# Exploring a minibinder for a Methylophaga LprI-like protein

The target is the lysozyme inhibitor LprI-like N-terminal domain-containing protein from Methylophaga.

Target sequence: MKKIISFSLFVLFSPLAQAQSLCPMTNADAMQACLDGKLQSAIDEMVSDLTIIKQRHAENDALLKSLELSQQTWDAYRKTQCLNVYQTWQNNAQQQAVTASCAIELTRQRNQFLQDYYLK

Starting minibinder sequence: QRVDEGLTREEAEEVARAAVAGDPSYLKYSRRQTVAALLAVRGNSSLSPEFRRAAFRPLILLP

Predicted complex (target, then binder):
Amino acid sequence: MKKIISFSLFVLFSPLAQAQSLCPMTNADAMQACLDGKLQSAIDEMVSDLTIIKQRHAENDALLKSLELSQQTWDAYRKTQCLNVYQTWQNNAQQQAVTASCAIELTRQRNQFLQDYYLK
Amino acid sequence: QRVDEGLTREEAEEVARAAVAGDPSYLKYSRRQTVAALLAVRGNSSLSPEFRRAAFRPLILLP
Repeated sequence: MKKIISFSLFVLFSPLAQAQSLCPMTNADAMQACLDGKLQSAIDEMVSDLTIIKQRHAENDALLKSLELSQQTWDAYRKTQCLNVYQTWQNNAQQQAVTASCAIELTRQRNQFLQDYYLK
Repeated sequence: QRVDEGLTREEAEEVARAAVAGDPSYLKYSRRQTVAALLAVRGNSSLSPEFRRAAFRPLILLP
């Protein structure tokens, strides 16, 4: 009489799960405020890292010019990639959360590179 | 109330509206001031939800 019900656990990957990993809020407005704060913190850390790098190499004008060019190139990449994410998620309630996660993650990756190659 | 980076609330709304409209007058403020202004208006529940949502796109473009 009793049928064995096969219970399949599906692990659903979603960009919302990434945003919730950063900001585990149930209220959407609270999550966006938290994500805005995470973005600000990532930017502040990047600016701080660049400031320290520039101070350490203040006498090396060629390096400072090349560093600034690399930062502008990275920023152009970050902007276009996160604009592509923003456009891909047009008309989706998750658009801003997913796009904020894009900007936060790319900025944290940049910070890790700056720390590993310039601040060790 | 005062906004981060030395802006008044009035200045922050001015900067954010210019950035949303694509009006280059916001460029007289620093990038850090413009980011602070956009974050401040997004957190201000007395402003229209439509404006707060529109402030997101320039926030991504400026850093």

All structures and outcomes here are computed rather than measured, so treat them as plausible but untested predictions.

## Step 1: Binder positions 31, 59 and 63

The mutations are arginine 31 to aspartate, leucine 59 to arginine and proline 63 to tryptophan. The predicted outcome is a loss of affinity. Neither this variant nor the starting design can be placed reliably on the target, so contacts cannot explain the difference. The start remains the running best.

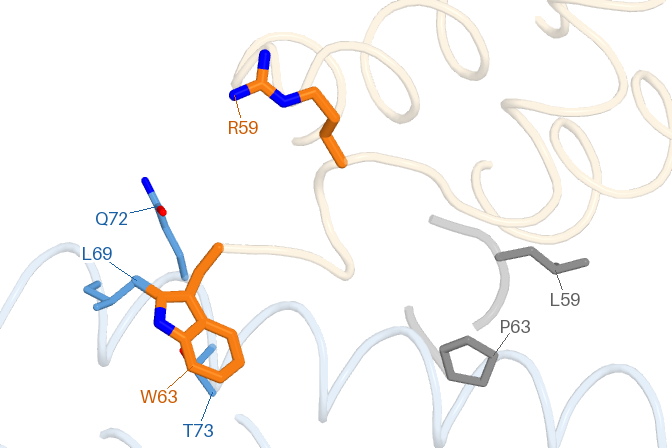
Proline 63 to tryptophan and leucine 59 to arginine, with the old binder overlaid on the new pose: old side chains are gray, new ones orange, and target Leu69, Gln72 and Thr73 blue. Dashes in these pictures mark polar contacts in a single prediction; the text counts only contacts that most of the models share.

## Step 2: Binder position 63

Proline 63 to leucine greatly improves predicted binding. The binder now has a well-defined pose, with its terminal Leu63 against target Leu39, Ile43 and Arg78. Leucine reaches farther than proline and probably covers this largely nonpolar patch better. This variant becomes the running best.

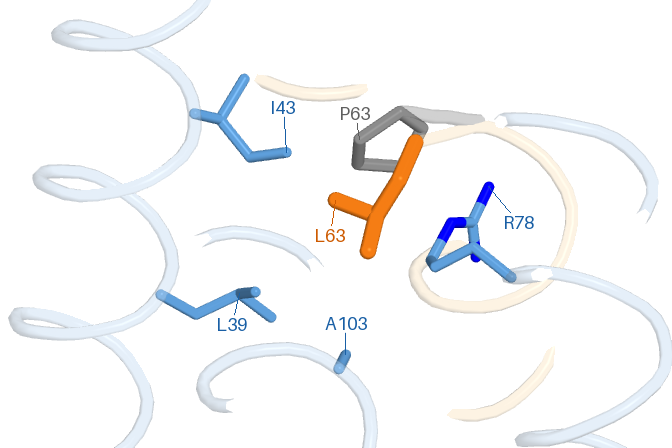
Proline 63 to leucine, with target Leu39, Ile43, Arg78 and Ala103.

## Step 3: Binder position 60

On this prediction, isoleucine 60 to glutamine would make binding much weaker. Ile60, in the binder's fourth helix, rests against target Leu83 and Thr99 and makes a backbone hydrogen bond to target Arg78. With glutamine, the pose becomes uncertain, perhaps because a polar amide is costly to bury here. Ile60 stays.

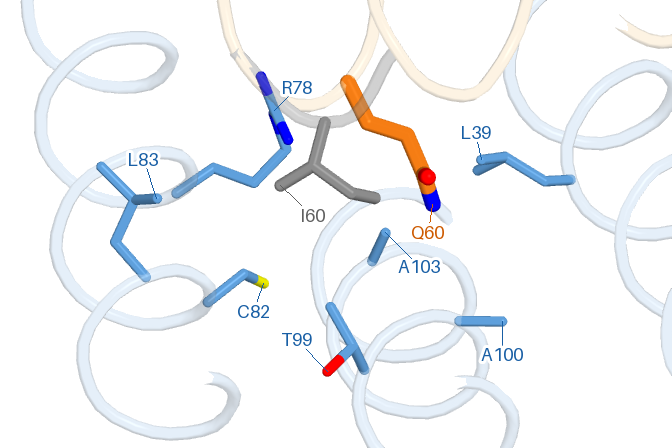
Isoleucine 60 to glutamine, with target Arg78, Leu83 and Thr99.

## Step 4: Binder position 60

The isoleucine 60 to aspartate variant is expected to bind far less tightly than the running best. Again no dependable pose emerges. Aspartate is short and charged, and likely a poor substitute for hydrocarbon against target Leu83 and Thr99, even with the target's positive Arg78 nearby. The mutation is dropped.

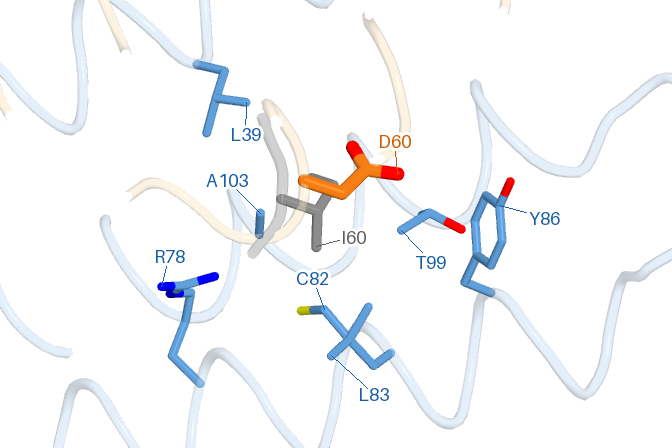
Isoleucine 60 to aspartate, overlaid on the earlier pose, with target Arg78, Leu83 and Thr99.

## Step 5: Binder positions 32 and 60

After arginine 32 to lysine and isoleucine 60 to serine, modelled binding deteriorates sharply, and the binder's placement is unclear. Binder Arg32 only grazes target Val47, and lysine preserves its charge. Given the two preceding steps, small, polar Ser60 is the likelier cause. Neither mutation is kept.

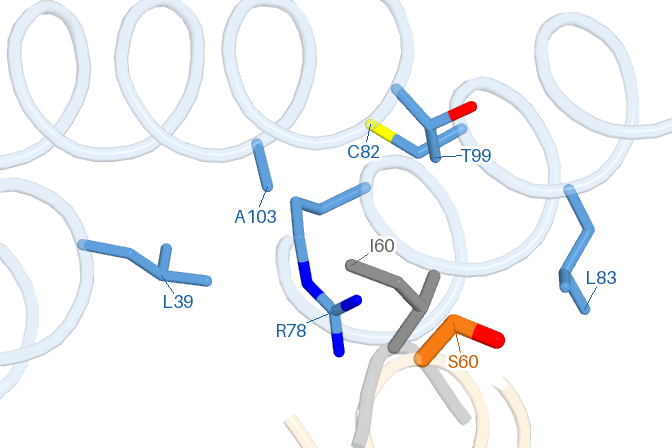
Isoleucine 60 to serine, overlaid on the earlier pose, with target Arg78, Leu83 and Thr99.

## Step 6: Binder positions 39 and 57

The binder changes by leucine 39 to phenylalanine and arginine 57 to leucine. What follows is stronger predicted binding. In the binder's third helix, Phe39 keeps the old contacts with target Asp36 and Gln40 and also reaches the target's own Leu39. Binder Leu57 lies against target Tyr86, as arginine did, while binder Ile60 loses touch with target Leu83.

The broader ring and a more hydrophobic partner for the tyrosine could each help, but their effects are not separated. Both join the running best.

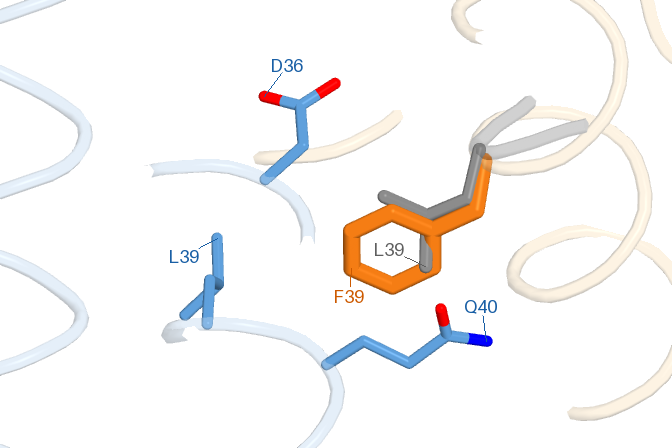
Binder leucine 39 to phenylalanine, with target Asp36, Leu39 and Gln40.

## Step 7: Binder positions 42, 56 and 60

For arginine 42 to glutamine, phenylalanine 56 to histidine and isoleucine 60 to lysine, the predicted outcome is a large loss of affinity. In the running best, Arg42 forms a salt bridge with target Asp36 and a hydrogen bond to target Gln96. Binder Phe56 nestles among target Tyr86, Gln96, Thr99 and Ala100.

The variant removes the bridging charge and makes two hydrophobic positions polar, any of which could explain its unresolved pose. It is set aside.

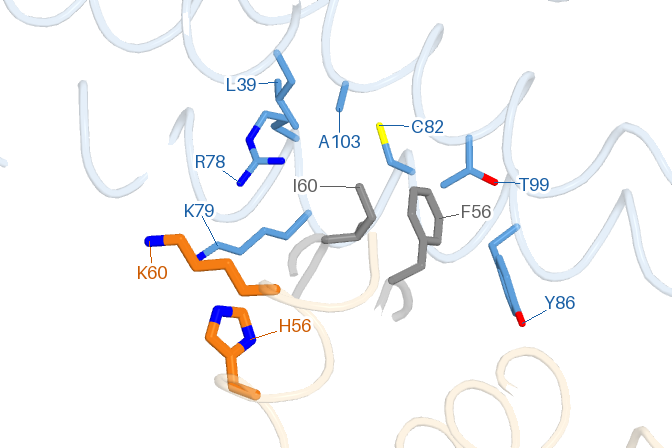
Isoleucine 60 to lysine and phenylalanine 56 to histidine, with target Arg78, Tyr86 and Thr99.

## Step 8: Binder positions 42, 60 and 61

Combining arginine 42 to serine, isoleucine 60 to tyrosine and leucine 61 to valine severely impairs predicted binding, leaving no trustworthy pose. Serine cannot replace the salt bridge to target Asp36, and tyrosine may be too bulky for isoleucine's place. Valine may fall short of target Lys79 and Leu83, which binder Leu61 touches. The running best stands.

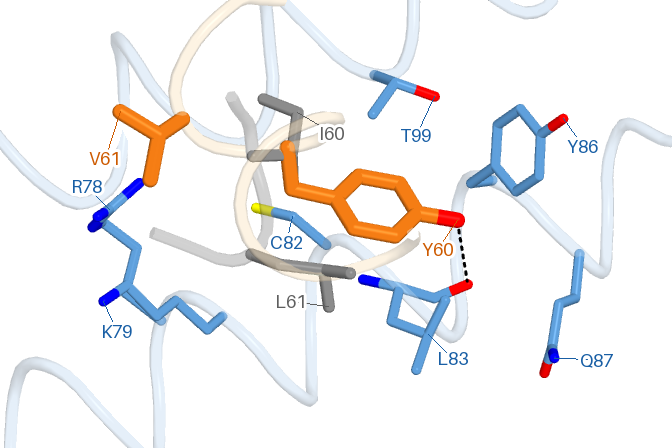
Isoleucine 60 to tyrosine and leucine 61 to valine, with target Arg78, Lys79, Leu83 and Thr99.

## Step 9: Binder positions 39, 56 and 61

On this prediction, phenylalanine 39 to threonine, phenylalanine 56 to glutamine and leucine 61 to glutamate would make binding far weaker. The original side chains meet the target around its Leu39, Tyr86 and Leu83, respectively. Making them all polar probably strips too much hydrophobic surface from the binder's third and fourth helices. The variant has no settled pose and is dropped.

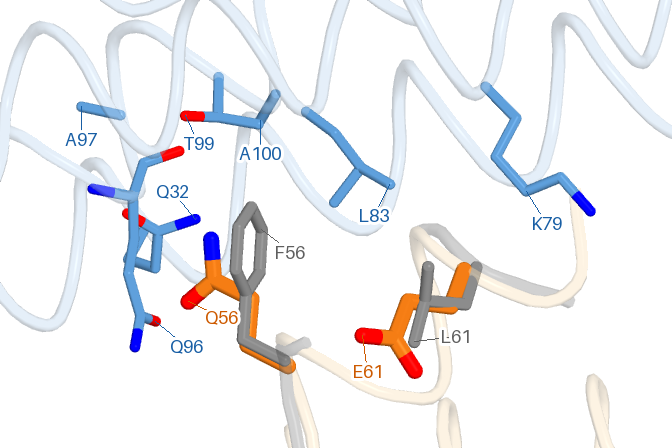
Phenylalanine 56 to glutamine and leucine 61 to glutamate, overlaid on the earlier pose, with target Lys79, Leu83, Gln96 and Thr99.

## Step 10: Binder position 4

The aspartate 4 to glutamate variant is expected to bind about as well as the running best. Asp4, on the binder's first strand, just brushes target Gln40. The longer glutamate brings its negative charge near target Asp44, apparently at little cost. Neither acid seems to contribute much, and Asp4 is retained.

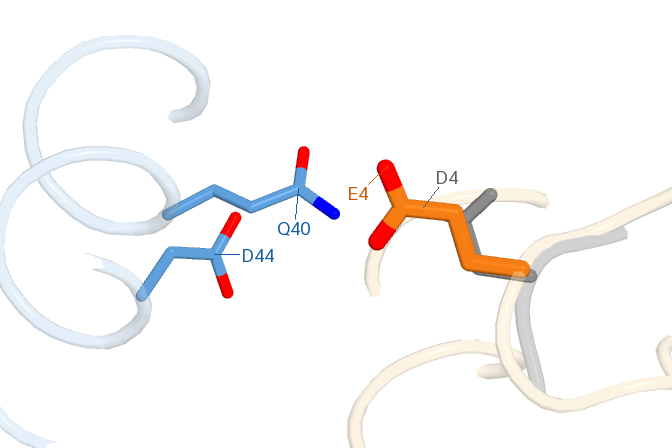
Aspartate 4 to glutamate, with target Gln40 and Asp44.

## Step 11: Binder positions 32, 42 and 63

After arginine 32 to glutamate, arginine 42 to tyrosine and leucine 63 to phenylalanine, computed binding deteriorates greatly. In the running best, Arg32 leans on target Val47, Arg42 pairs with target Asp36, and Leu63 covers the patch around target Ile43.

Losing two positive charges along an acidic target helix may hurt, as may a rigid ring in leucine's place. With the new pose in doubt, these explanations remain open. None of the mutations is kept.

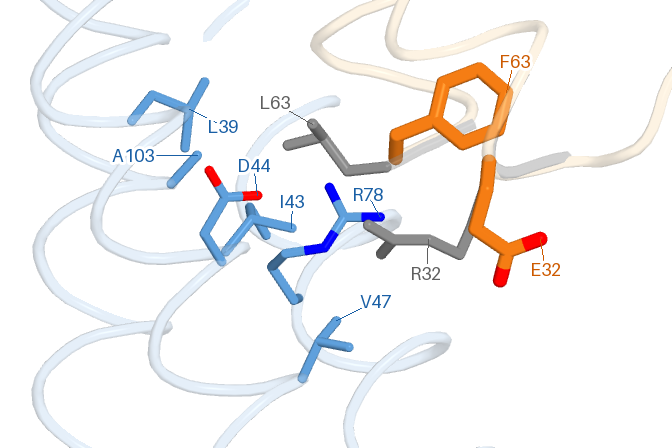
Leucine 63 to phenylalanine and arginine 32 to glutamate, overlaid on the earlier pose, with target Ile43, Asp44, Val47 and Arg78.

## Step 12: Binder positions 56 and 61

The binder changes by phenylalanine 56 to tryptophan and leucine 61 to isoleucine. What follows is much weaker predicted binding. Binder Trp56 keeps phenylalanine's partners and adds target Leu39, while binder Ile61 holds target Leu83 but loses target Lys79.

These modest contact changes do not readily explain so large a drop. Side-chain shape may matter at one or both positions, and Phe56 and Leu61 stay.

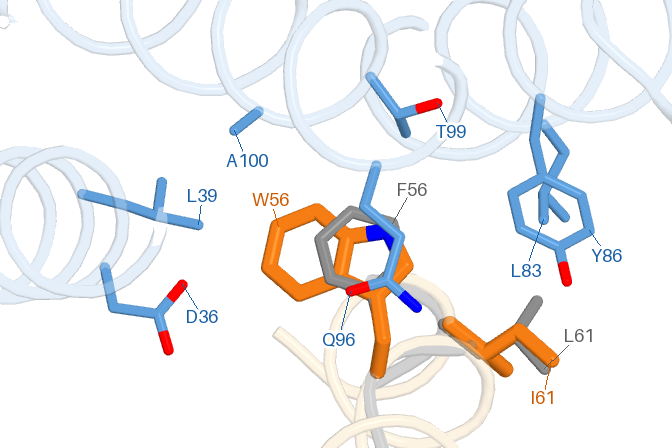
Phenylalanine 56 to tryptophan and leucine 61 to isoleucine, with target Leu39, Leu83, Tyr86 and Gln96.

## Step 13: Binder positions 39, 42 and 60

For phenylalanine 39 to glutamate, arginine 42 to alanine and isoleucine 60 to leucine, the prediction is a large loss of affinity, with no reliable placement. In the old pose, target Asp36 would lose its salt bridge and gain a negative neighbor in place of a ring, a plausible penalty. Leucine's different branching might also disturb packing against target Thr99. The running best is unchanged.

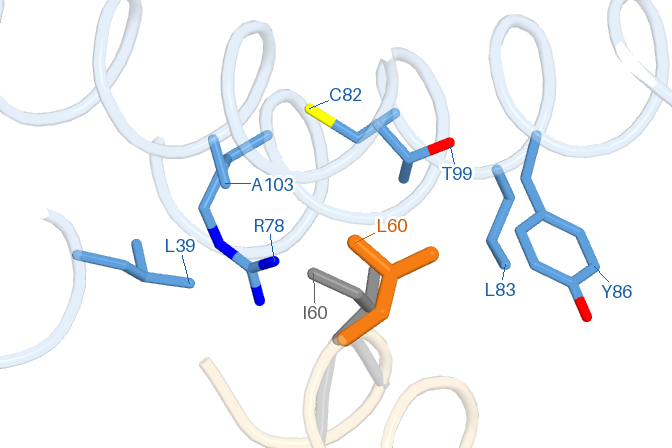
Isoleucine 60 to leucine, overlaid on the earlier pose, with target Arg78, Leu83 and Thr99.

## Step 14: Binder position 31

Arginine 31 to glutamate strongly impairs predicted binding. Arg31, in the binder's third helix, forms a salt bridge with target Asp75, although it also sits near the target's positive Arg78. Glu31 finds no lasting partner. Elsewhere, binder Leu63 loses contact with target Arg78, and binder Leu61 trades packing against target Lys79 for a backbone hydrogen bond to it.

Reversing the charge near target Asp75 may therefore unsettle neighboring packing as well as break the bridge. The mutation is dropped.

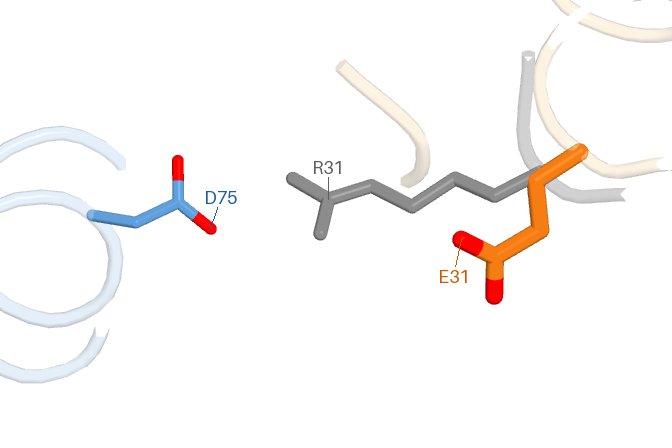
Arginine 31 to glutamate, with target Asp75.

## Step 15: Binder positions 39, 60 and 63

On this prediction, phenylalanine 39 to tryptophan, isoleucine 60 to valine and leucine 63 to arginine would make binding much weaker. Tryptophan may crowd target Asp36 and Gln40, valine offers target Thr99 less surface, and arginine would bring a like charge toward target Arg78. The pose is too uncertain to tell which matters, and none is carried forward.

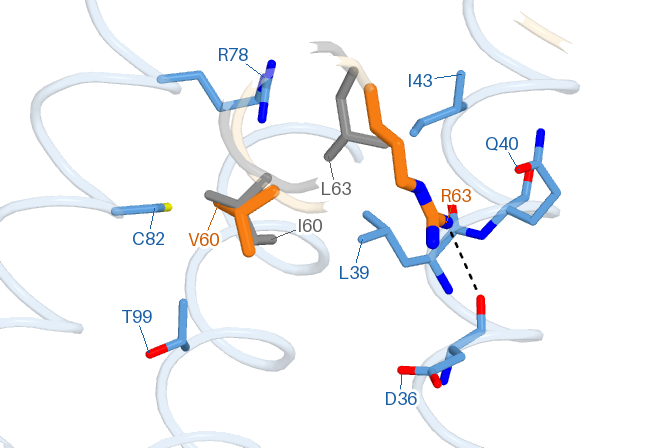
Leucine 63 to arginine and isoleucine 60 to valine, with target Leu39, Ile43, Arg78 and Thr99.

## Step 16: Binder positions 4, 31 and 49

The variant with aspartate 4 to arginine, arginine 31 to histidine and proline 49 to lysine is expected to bind more tightly than the running best. Where aspartate only skimmed target Gln40, binder Arg4 lies against it, hydrogen bonds to it and forms a salt bridge with target Asp44. Binder Lys49 pairs with target Asp29, whereas proline had no consistent contact.

Binder His31 gives up the bridge to target Asp75 and has no steady partner. The new charge pairs may outweigh that loss, and a mostly neutral histidine may be easier to accommodate than glutamate. All three mutations are kept, though none is tested alone.

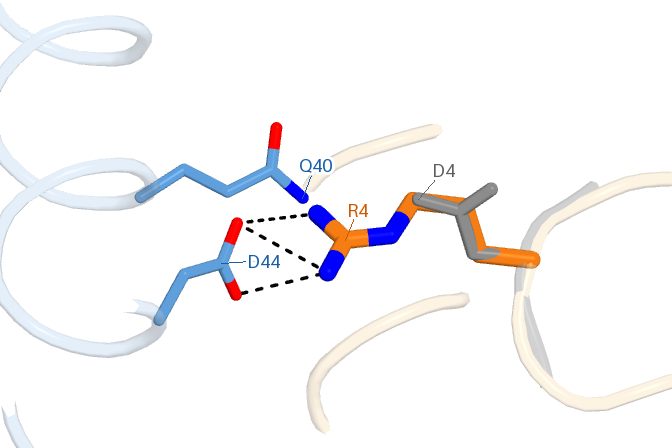
Aspartate 4 to arginine, with target Gln40 and Asp44.

## What this target wants from a binder

The best design overall comes from step 16. It differs from the start at Arg4, His31, Phe39, Lys49, Leu57 and Leu63, and has a confidently modelled interface and far better predicted binding.

Final sequence: QRVREGLTREEAEEVARAAVAGDPSYLKYSHRQTVAALFAVRGNSSLSKEFRRAAFLPLILLL

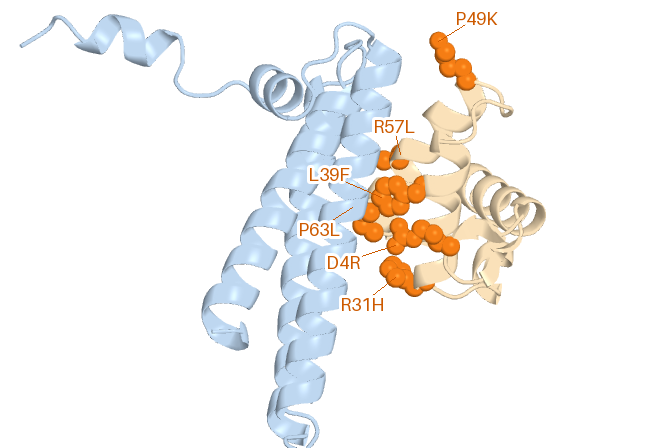
The whole final complex, with the target pale blue, the binder pale orange and side chains that differ from the start as orange spheres.

The predictions favor a closely fitted hydrophobic center. The clearest evidence is for binder Leu63, against target Leu39, Ile43 and Arg78, and for binder Ile60, against target Thr99. Combined mutations also support phenylalanine at binder positions 39 and 56, and leucine at 57 and 61.

Around that center, they favor positive side chains facing the target's acids: binder Arg4, Arg42 and Lys49 pair with target Asp44, Asp36 and Asp29, respectively. Binder Arg53, never varied, adds a backbone hydrogen bond to target Gln96.

The predictions disfavor polar or charged replacements for binder Ile60, and glutamate at binder position 31. Larger rings and altered branching in the hydrophobic center also call for caution at binder positions 56, 60, 61 and 63, as does tryptophan at 39, although these changes appear only alongside other mutations.